# Substitutions in a nanobody against a Kineococcus pyridoxamine 5'-phosphate oxidase-like protein

The surface covered by this nanobody combined two helical stretches, neighbouring strands and their connecting loops, with charged and hydrophobic side chains close together. It belonged to a pyridoxamine 5'-phosphate oxidase-like protein from Kineococcus, and the sequence used may represent one domain. All structures and binding effects were computed rather than measured.

Target sequence: MGTAEEIGTAECKELLASRNLGVIAYTEHALPAIRTVNYVVDGDEVLIRTTADSIFARAVANATVALNVHVVDVDQRSGWSVTAVGRARLLPAEQSQALSGKLGTWAPEDSGQVLHLRLQKLTGRRMRAGAAQLAPDQELLLA

Starting nanobody: DVQLVESGGGLVQPGGSLRLSCAASESTFGLYIMAWYRQGPGEQRELVAVILTRGNTNYADSVKGRFTISRDNAKNMVYLLMSNLRPEDTAVYYCNRLLRSPWGQGTQVTVSS

Predicted starting complex, target first:
């Protein structure tokens, strides 16, 4: 990895708020699991749309989970990654219904269940290809 | 912690219009999902309109097509433009985060001939 710079908390929130699709890491039956989710930022909190199948919701309810959002440019070997760790719970039905169909989705319409993730830790890294890392490798190969 | 102040209520005839305003004290206001609620006489408080951080909106069926929620994040303001008002819209209107904070005093809207 070339250079990696920490992103301050305020910028992490801005980056998180700029997207609506991320990856949630959680524990299911004592094993790590990962799922792509749609989300929306609300202050220091994140709302996650879930499917009608509540197995995921039951696995994460009252549990600590991690949401990762990132952008990668493979050709430029650059990008950023923000990880939000927090405790998840199900929103009350009225609030979930108010958000139904408005969170954006890459999946078929769900039951309208929404998970609330209260952020406990927000970290971010910005990555750029190092000039020294690229130039010496290219120079040595040509020589 | 967000402190919210509602204003713009009043007495209006059926078919009239009002614009409610909600002033927030928090500089990170633009990151909050905001909502308008109302409570009519003898009724429970009900959600009327929602505006997401990215600007998408949703409305209760009873007001859809007549009410418009909007926001001005530079001014920390949320608005509710109410058109074609009906007597059943009579209520105290409250602005809040969707994931509730303490309620403000609200602003009274009365629709009567």
């Amino acid at each position: 990895m070339g250079t990696a710079e920490e992103i301050g908390t305020a910028e992490c929130k801005e980056l998180l708020a700029s997207r609506n699709l991320g990856v949630i890491a959680y524990t299911e039956h004592a094993l790590p699991a990962i799922r792509t989710v749609n989300y929306v930022v609300d202050g220091d909190e994140v709302l996650i749309r879930t499917t009608a199948d509540s197995i995921f919701a039951r696995a994460v309810a009252n549990a600590t989970v991690a949401l990762n959002v990132h952008v990668v440019d493979v050709d430029q070997r650059s990008g950023w990654s923000v990880t939000a760790v927090g405790r998840a719970r199900l929103l009350p039905a009225e609030q979930s219904q108010a958000l139904s169909g408005k969170l954006g989705t890459w999946a078929p319409e769900d039951s309208g269940q929404v998970l609330h993730l209260r952020l406990q830790k927000l970290t971010g890294r910005r990555m750029r290809a190092g000039a020294a890392q690229l130039a010496p490798d290219q120079e040595l190969l040509l020589a | 912690d967000v402190q919210l102040v509602e204003s713009g209520g009043g007495l209006v005839q059926p078919g009239g219009s009002l614009r409610l305003s909600c002033a927030a004290s928090e500089s990170t206001f633009g990151l909050y999902i905001m909502a308008w609620y109302r409570q009519g006489p003898g009724e429970q408080r009900e959600l009327v309109a929602v505006i997401l951080t990215r600007g998408n909106t949703n409305y209760a069926d009873s007001v859809k097509g007549r009410f418009t929620i909007s926001r001005d994040n530079a001014k920390n303001m949320v608005y509710l433009l109410m058109s074609n008002l009906r007597p059943e819209d009579t209520a105290v209107y409250y602005c809040n985060r969707l994931l509730r904070s303490p309620w403000g005093q609200g602003t009274q809207v009365t629709v009567s001939s």

Residues were numbered sequentially along each chain, without an antibody numbering scheme. Each round modified the best design so far, beginning with a nanobody that could not be placed reliably on the target.

## Round 1: R97->Y/L98->V

With R97->Y/L98->V in CDR3, predicted binding went down. The pair removed a positive charge and shortened a hydrophobic side chain, but neither design had a dependable position on the target, so contacts could not explain the loss.

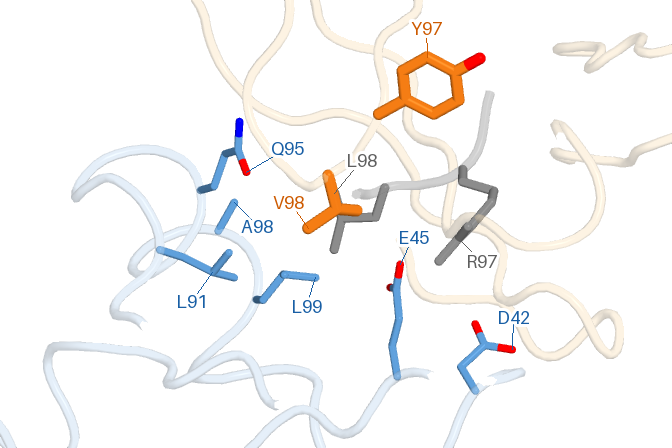
Close-up of R97->Y/L98->V with target D42, E45, Q95 and L99, showing old side chains in gray, new ones in orange and target residues in blue. Only one of the repeated predictions is pictured each time, with dashes for its possible hydrogen bonds; the text goes by what most predictions agree on, which may be fewer bonds.

## Round 2: I33->Y

I33->Y weakened predicted affinity. It put a larger aromatic side chain with a polar tip into CDR1, and the binding mode remained unresolved.

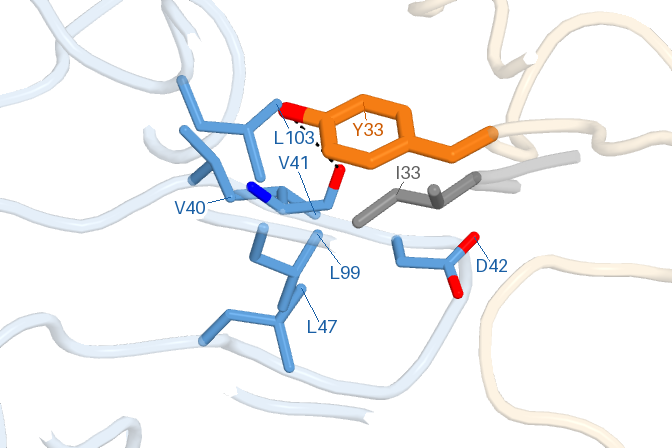
I33->Y with target V40, V41, D42 and L47.

## Round 3: L99->M

The L99->M variant was predicted to bind about as well as the best design so far and was not retained. Methionine made this CDR3 side chain more flexible while keeping it hydrophobic, and no clear placement emerged.

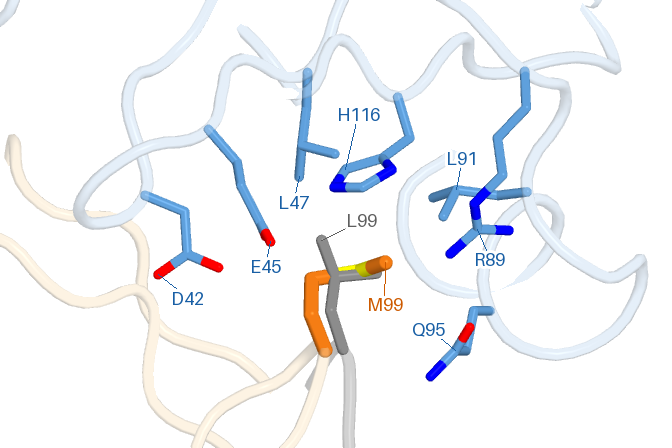
L99->M with target L47, L91 and Q95.

## Round 4: I33->R/R100->S

Under I33->R/R100->S, computed affinity fell. CDR1 gained a positive charge in place of a hydrophobic group, and CDR3 lost one. No contacts could be assigned to separate the two effects.

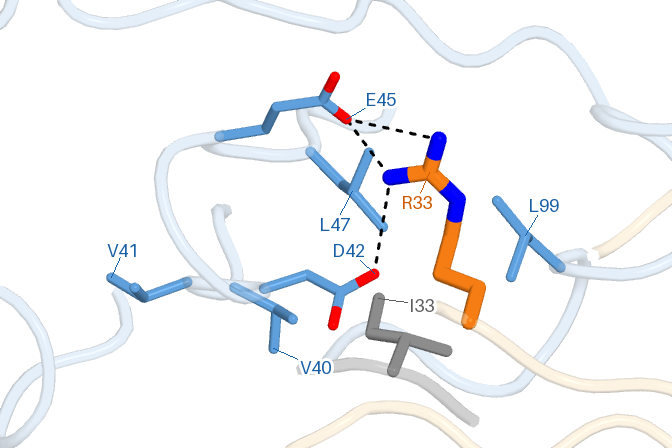
I33->R with target V40, D42 and E45.

## Round 5: L31->S/R97->N

The L31->S/R97->N variant was dropped, since it was expected to bind less well. Smaller, neutral polar residues replaced a CDR1 leucine and a CDR3 arginine, again without a trustworthy model of the interface.

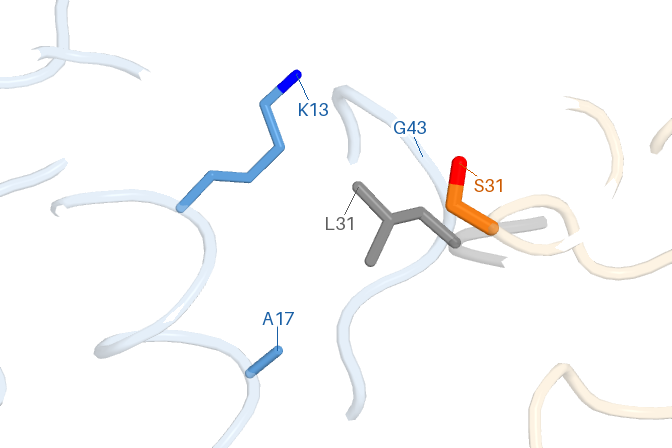
L31->S with target K13, A17 and G43.

## Round 6: L98->V/L99->N

With L98->V/L99->N, modelled binding declined. Both substitutions reduced the hydrophobic surface of CDR3, although the uncertain placement left the cause open.

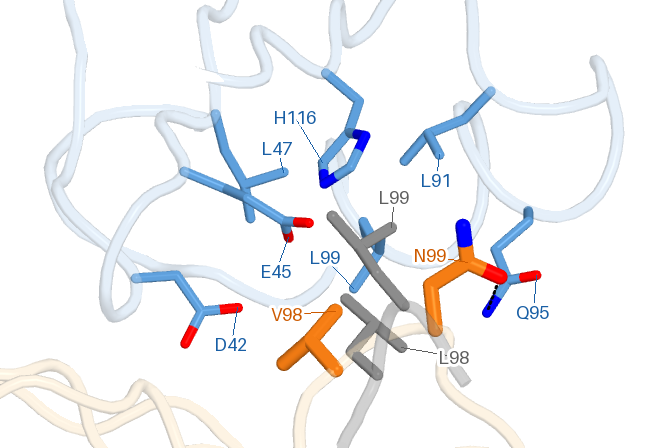
L98->V/L99->N with target L47, L91, Q95 and L99.

## Round 7: N56->A

N56->A left predicted affinity essentially as it was. Removing this CDR2 amide did not settle the binding mode, and the starting nanobody remained the best design so far.

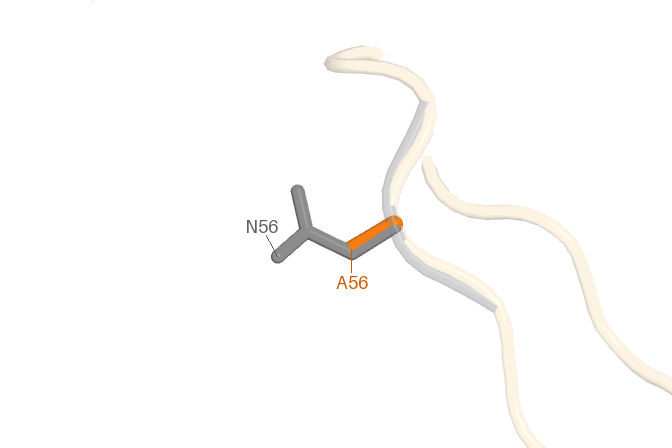
N56->A, with the old binder laid onto the new pose and no target residue close enough to be drawn.

## Round 8: L99->F

The L99->F variant was a stronger predicted binder and was carried forward. An interface could now be described, with the new CDR3 phenylalanine resting against Q95 in a target helix. Because methionine had made no clear difference here, a broad, rigid ring probably offered something that hydrophobicity alone did not.

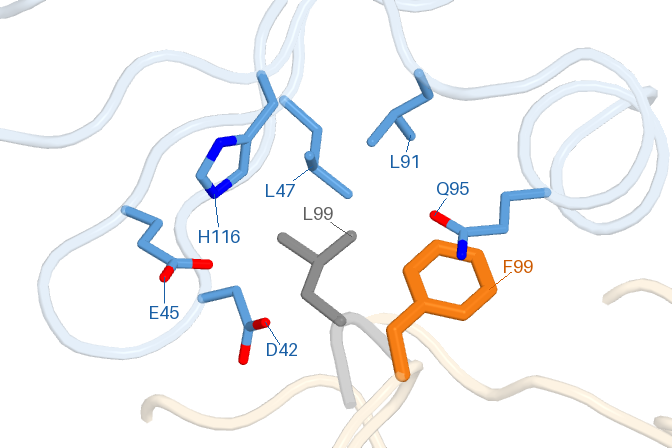
L99->F with target L47, L91 and Q95.

## Round 9: V50->N/N58->D

Under V50->N/N58->D, computed affinity held steady, and the pair was set aside. Neither original CDR2 residue had touched the target consistently. Binder N50 now grazed target K102, while D58 lay against that lysine and formed a salt bridge with it. The cost of taking polar groups out of water may have offset the attraction.

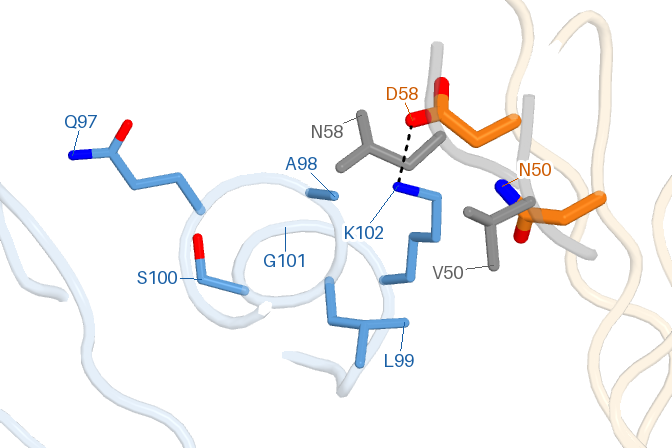
V50->N/N58->D with target L99, G101 and K102.

## Round 10: Y32->W/V50->M

The Y32->W/V50->M variant was kept, as it was predicted to bind better. In CDR1, Y32 had packed against target G43, whereas W32 only brushed D42 and G43. In CDR2, M50 reached target L99 and K102, which valine had not engaged. Its long nonpolar side chain suited a leucine and the hydrocarbon stem of a lysine, making it the likelier contributor, though it was not tested alone.

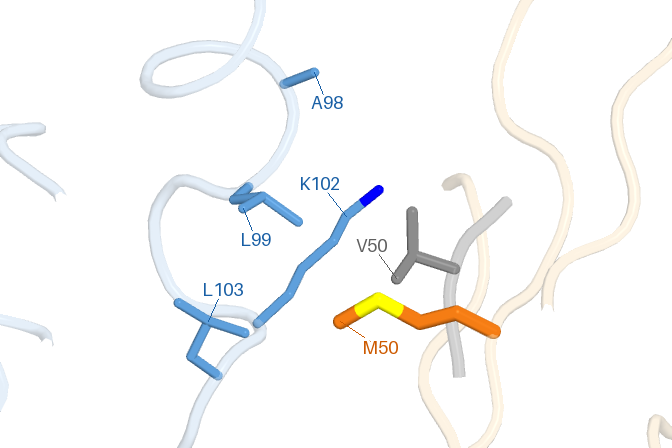
V50->M with target A98, L99, K102 and L103.

## Round 11: G30->R/T53->N

With G30->R/T53->N, predicted binding went up, and both were retained. Binder G30 had made no lasting contact, while R30 lightly touched the oppositely charged target E14. In CDR2, T53 had only skimmed target V41; N53 packed against it and hydrogen-bonded to the backbone of A17. The longer amide apparently bridged strand and helix, although the gain belonged to the pair.

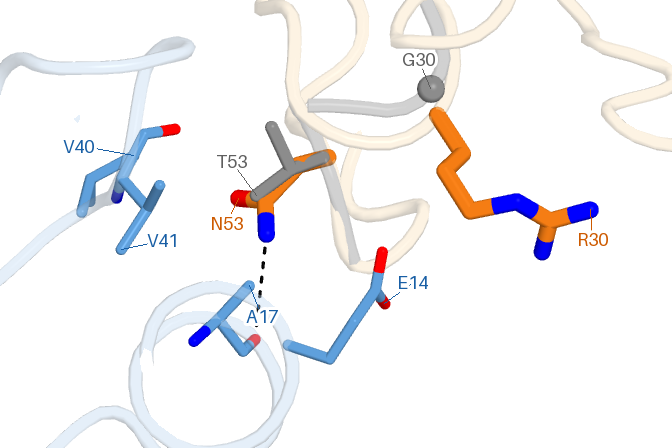
G30->R/T53->N with target E14, A17, V40 and V41.

## Round 12: L31->R/N53->G

L31->R/N53->G weakened computed affinity and was discarded. Binder R31 preserved the leucine's packing on target K13 and its backbone hydrogen bond with G43. It added salt bridges to E14 and D44, but also brought positive charge close to K13.

Binder G53 gave up both of the asparagine's contacts. Elsewhere, binder I33 lost its packing on target V40, and binder R54 and N58 lost hydrogen bonds to the backbones of S18 and K102. Repulsion and a loosened CDR2 may together have outweighed the new salt bridges.

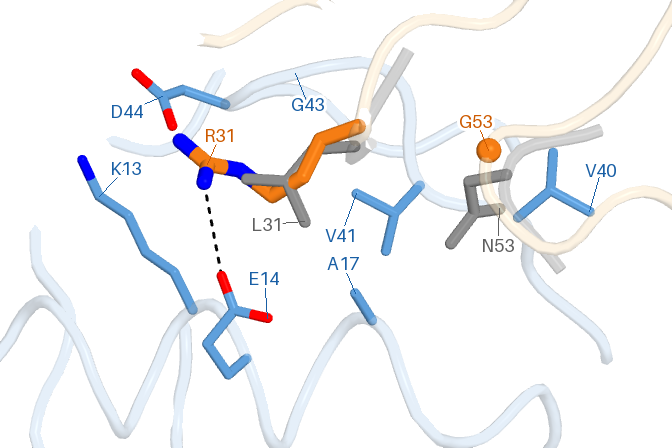
L31->R/N53->G with target K13, E14, A17, V41 and D44.

## Round 13: L98->F/F99->L

The L98->F/F99->L variant was a weaker predicted binder than the best design so far. Binder L98 had made glancing contacts with target D42, L47 and L99, while F98 sat firmly on A98 and L99. However, leucine at binder position 99 covered only target Q95, where phenylalanine had also covered L99. Binder N58 again lost its hydrogen bond to target K102. Moving the ring one position evidently did not replace its original role.

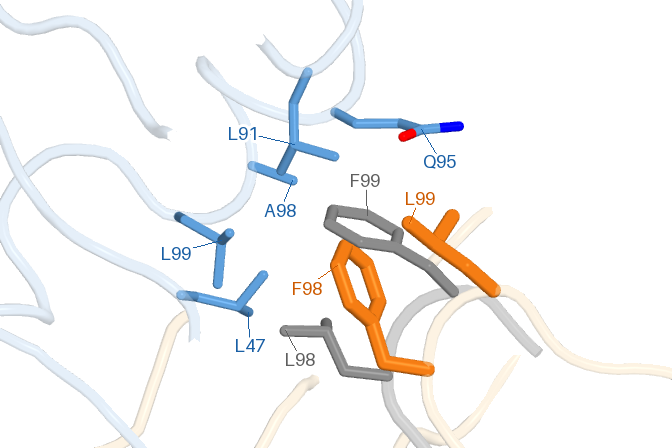
L98->F/F99->L with target Q95, A98 and L99.

## Round 14: N56->K/L98->F

Under N56->K/L98->F, modelled affinity stayed about level, and neither substitution was kept. Binder position 56 made no stable contact with either side chain. Binder F98 traded the leucine's light contacts for packing on target Q95, A98 and L99, but binder F99 lost contact with target L99. The two rings appeared to compete for one patch. This result also pointed to F99->L as the likelier cause of the preceding loss.

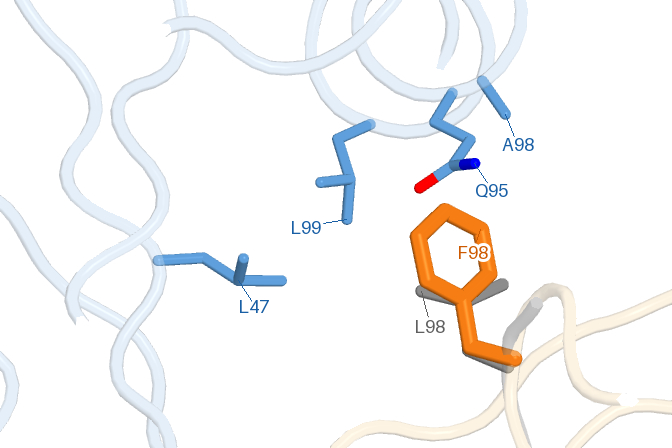
L98->F with target L47, Q95, A98 and L99.

## Round 15: T28->D/L31->F

The T28->D/L31->F variant was kept, with better predicted binding. Binder T28 had made no persistent contact, whereas D28 formed a salt bridge with target K13. Binder F31 retained the backbone hydrogen bond with G43 and extended the packing from K13 to E14 and A17. An uncharged ring beside a complementary acid plausibly suited this helix, though their contributions were not separated.

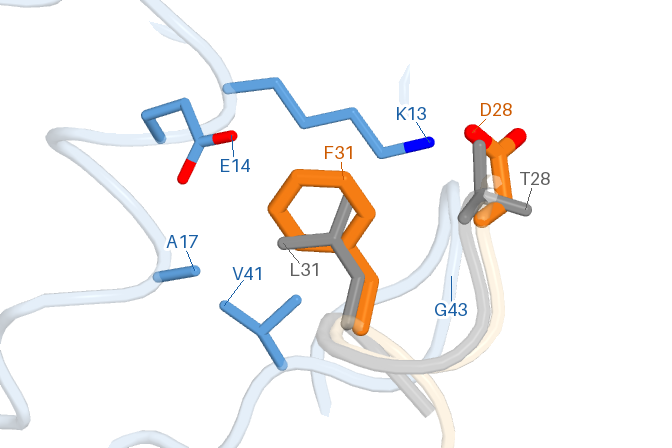
T28->D/L31->F with target K13, E14, A17 and G43.

## The resulting design

The best design overall carried T28->D/G30->R/L31->F/Y32->W/V50->M/T53->N/L99->F. Its predicted binding was far better than that of the start, with moderate confidence in the interface.

Final sequence: DVQLVESGGGLVQPGGSLRLSCAASESDFRFWIMAWYRQGPGEQRELVAMILNRGNTNYADSVKGRFTISRDNAKNMVYLLMSNLRPEDTAVYYCNRLFRSPWGQGTQVTVSS

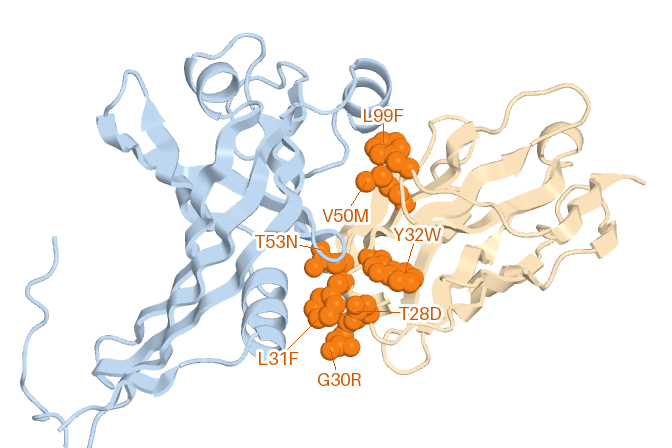
The whole final complex, with the target in pale blue, the binder in pale orange and side chains differing from the start as orange spheres.

## What the target wants from a binder

In CDR1, the predictions favored an acid at binder position 28 for target K13, a base at 30 for a salt bridge with E14, and an aromatic ring at 31 across K13, E14 and A17. Binder I33 supplied packing on target V40 and D42 and a backbone hydrogen bond to D42.

In CDR2, the favored design used hydrophobic M50 against target L99 and K102, and L52 against V40. Polar N53, R54 and N58 hydrogen-bonded to the target backbone at A17, S18 and K102, respectively.

In CDR3, phenylalanine at 99 had the clearest support from a single substitution. It covered target Q95, A98 and L99, with leucine sufficient beside it at 98. Binder R97 paired with target D42, and R100 with D42 and E45.

The predictions disfavored tyrosine at binder position 33 and leucine in place of F99. More tentatively, because these were tested only in pairs, they argued against removing either CDR3 arginine, arginine at 31 or 33, serine at 31, glycine at 53, valine at 98 and asparagine at 99. An added salt bridge or a second ring did not always improve predicted binding, and was best judged alongside the contacts lost elsewhere.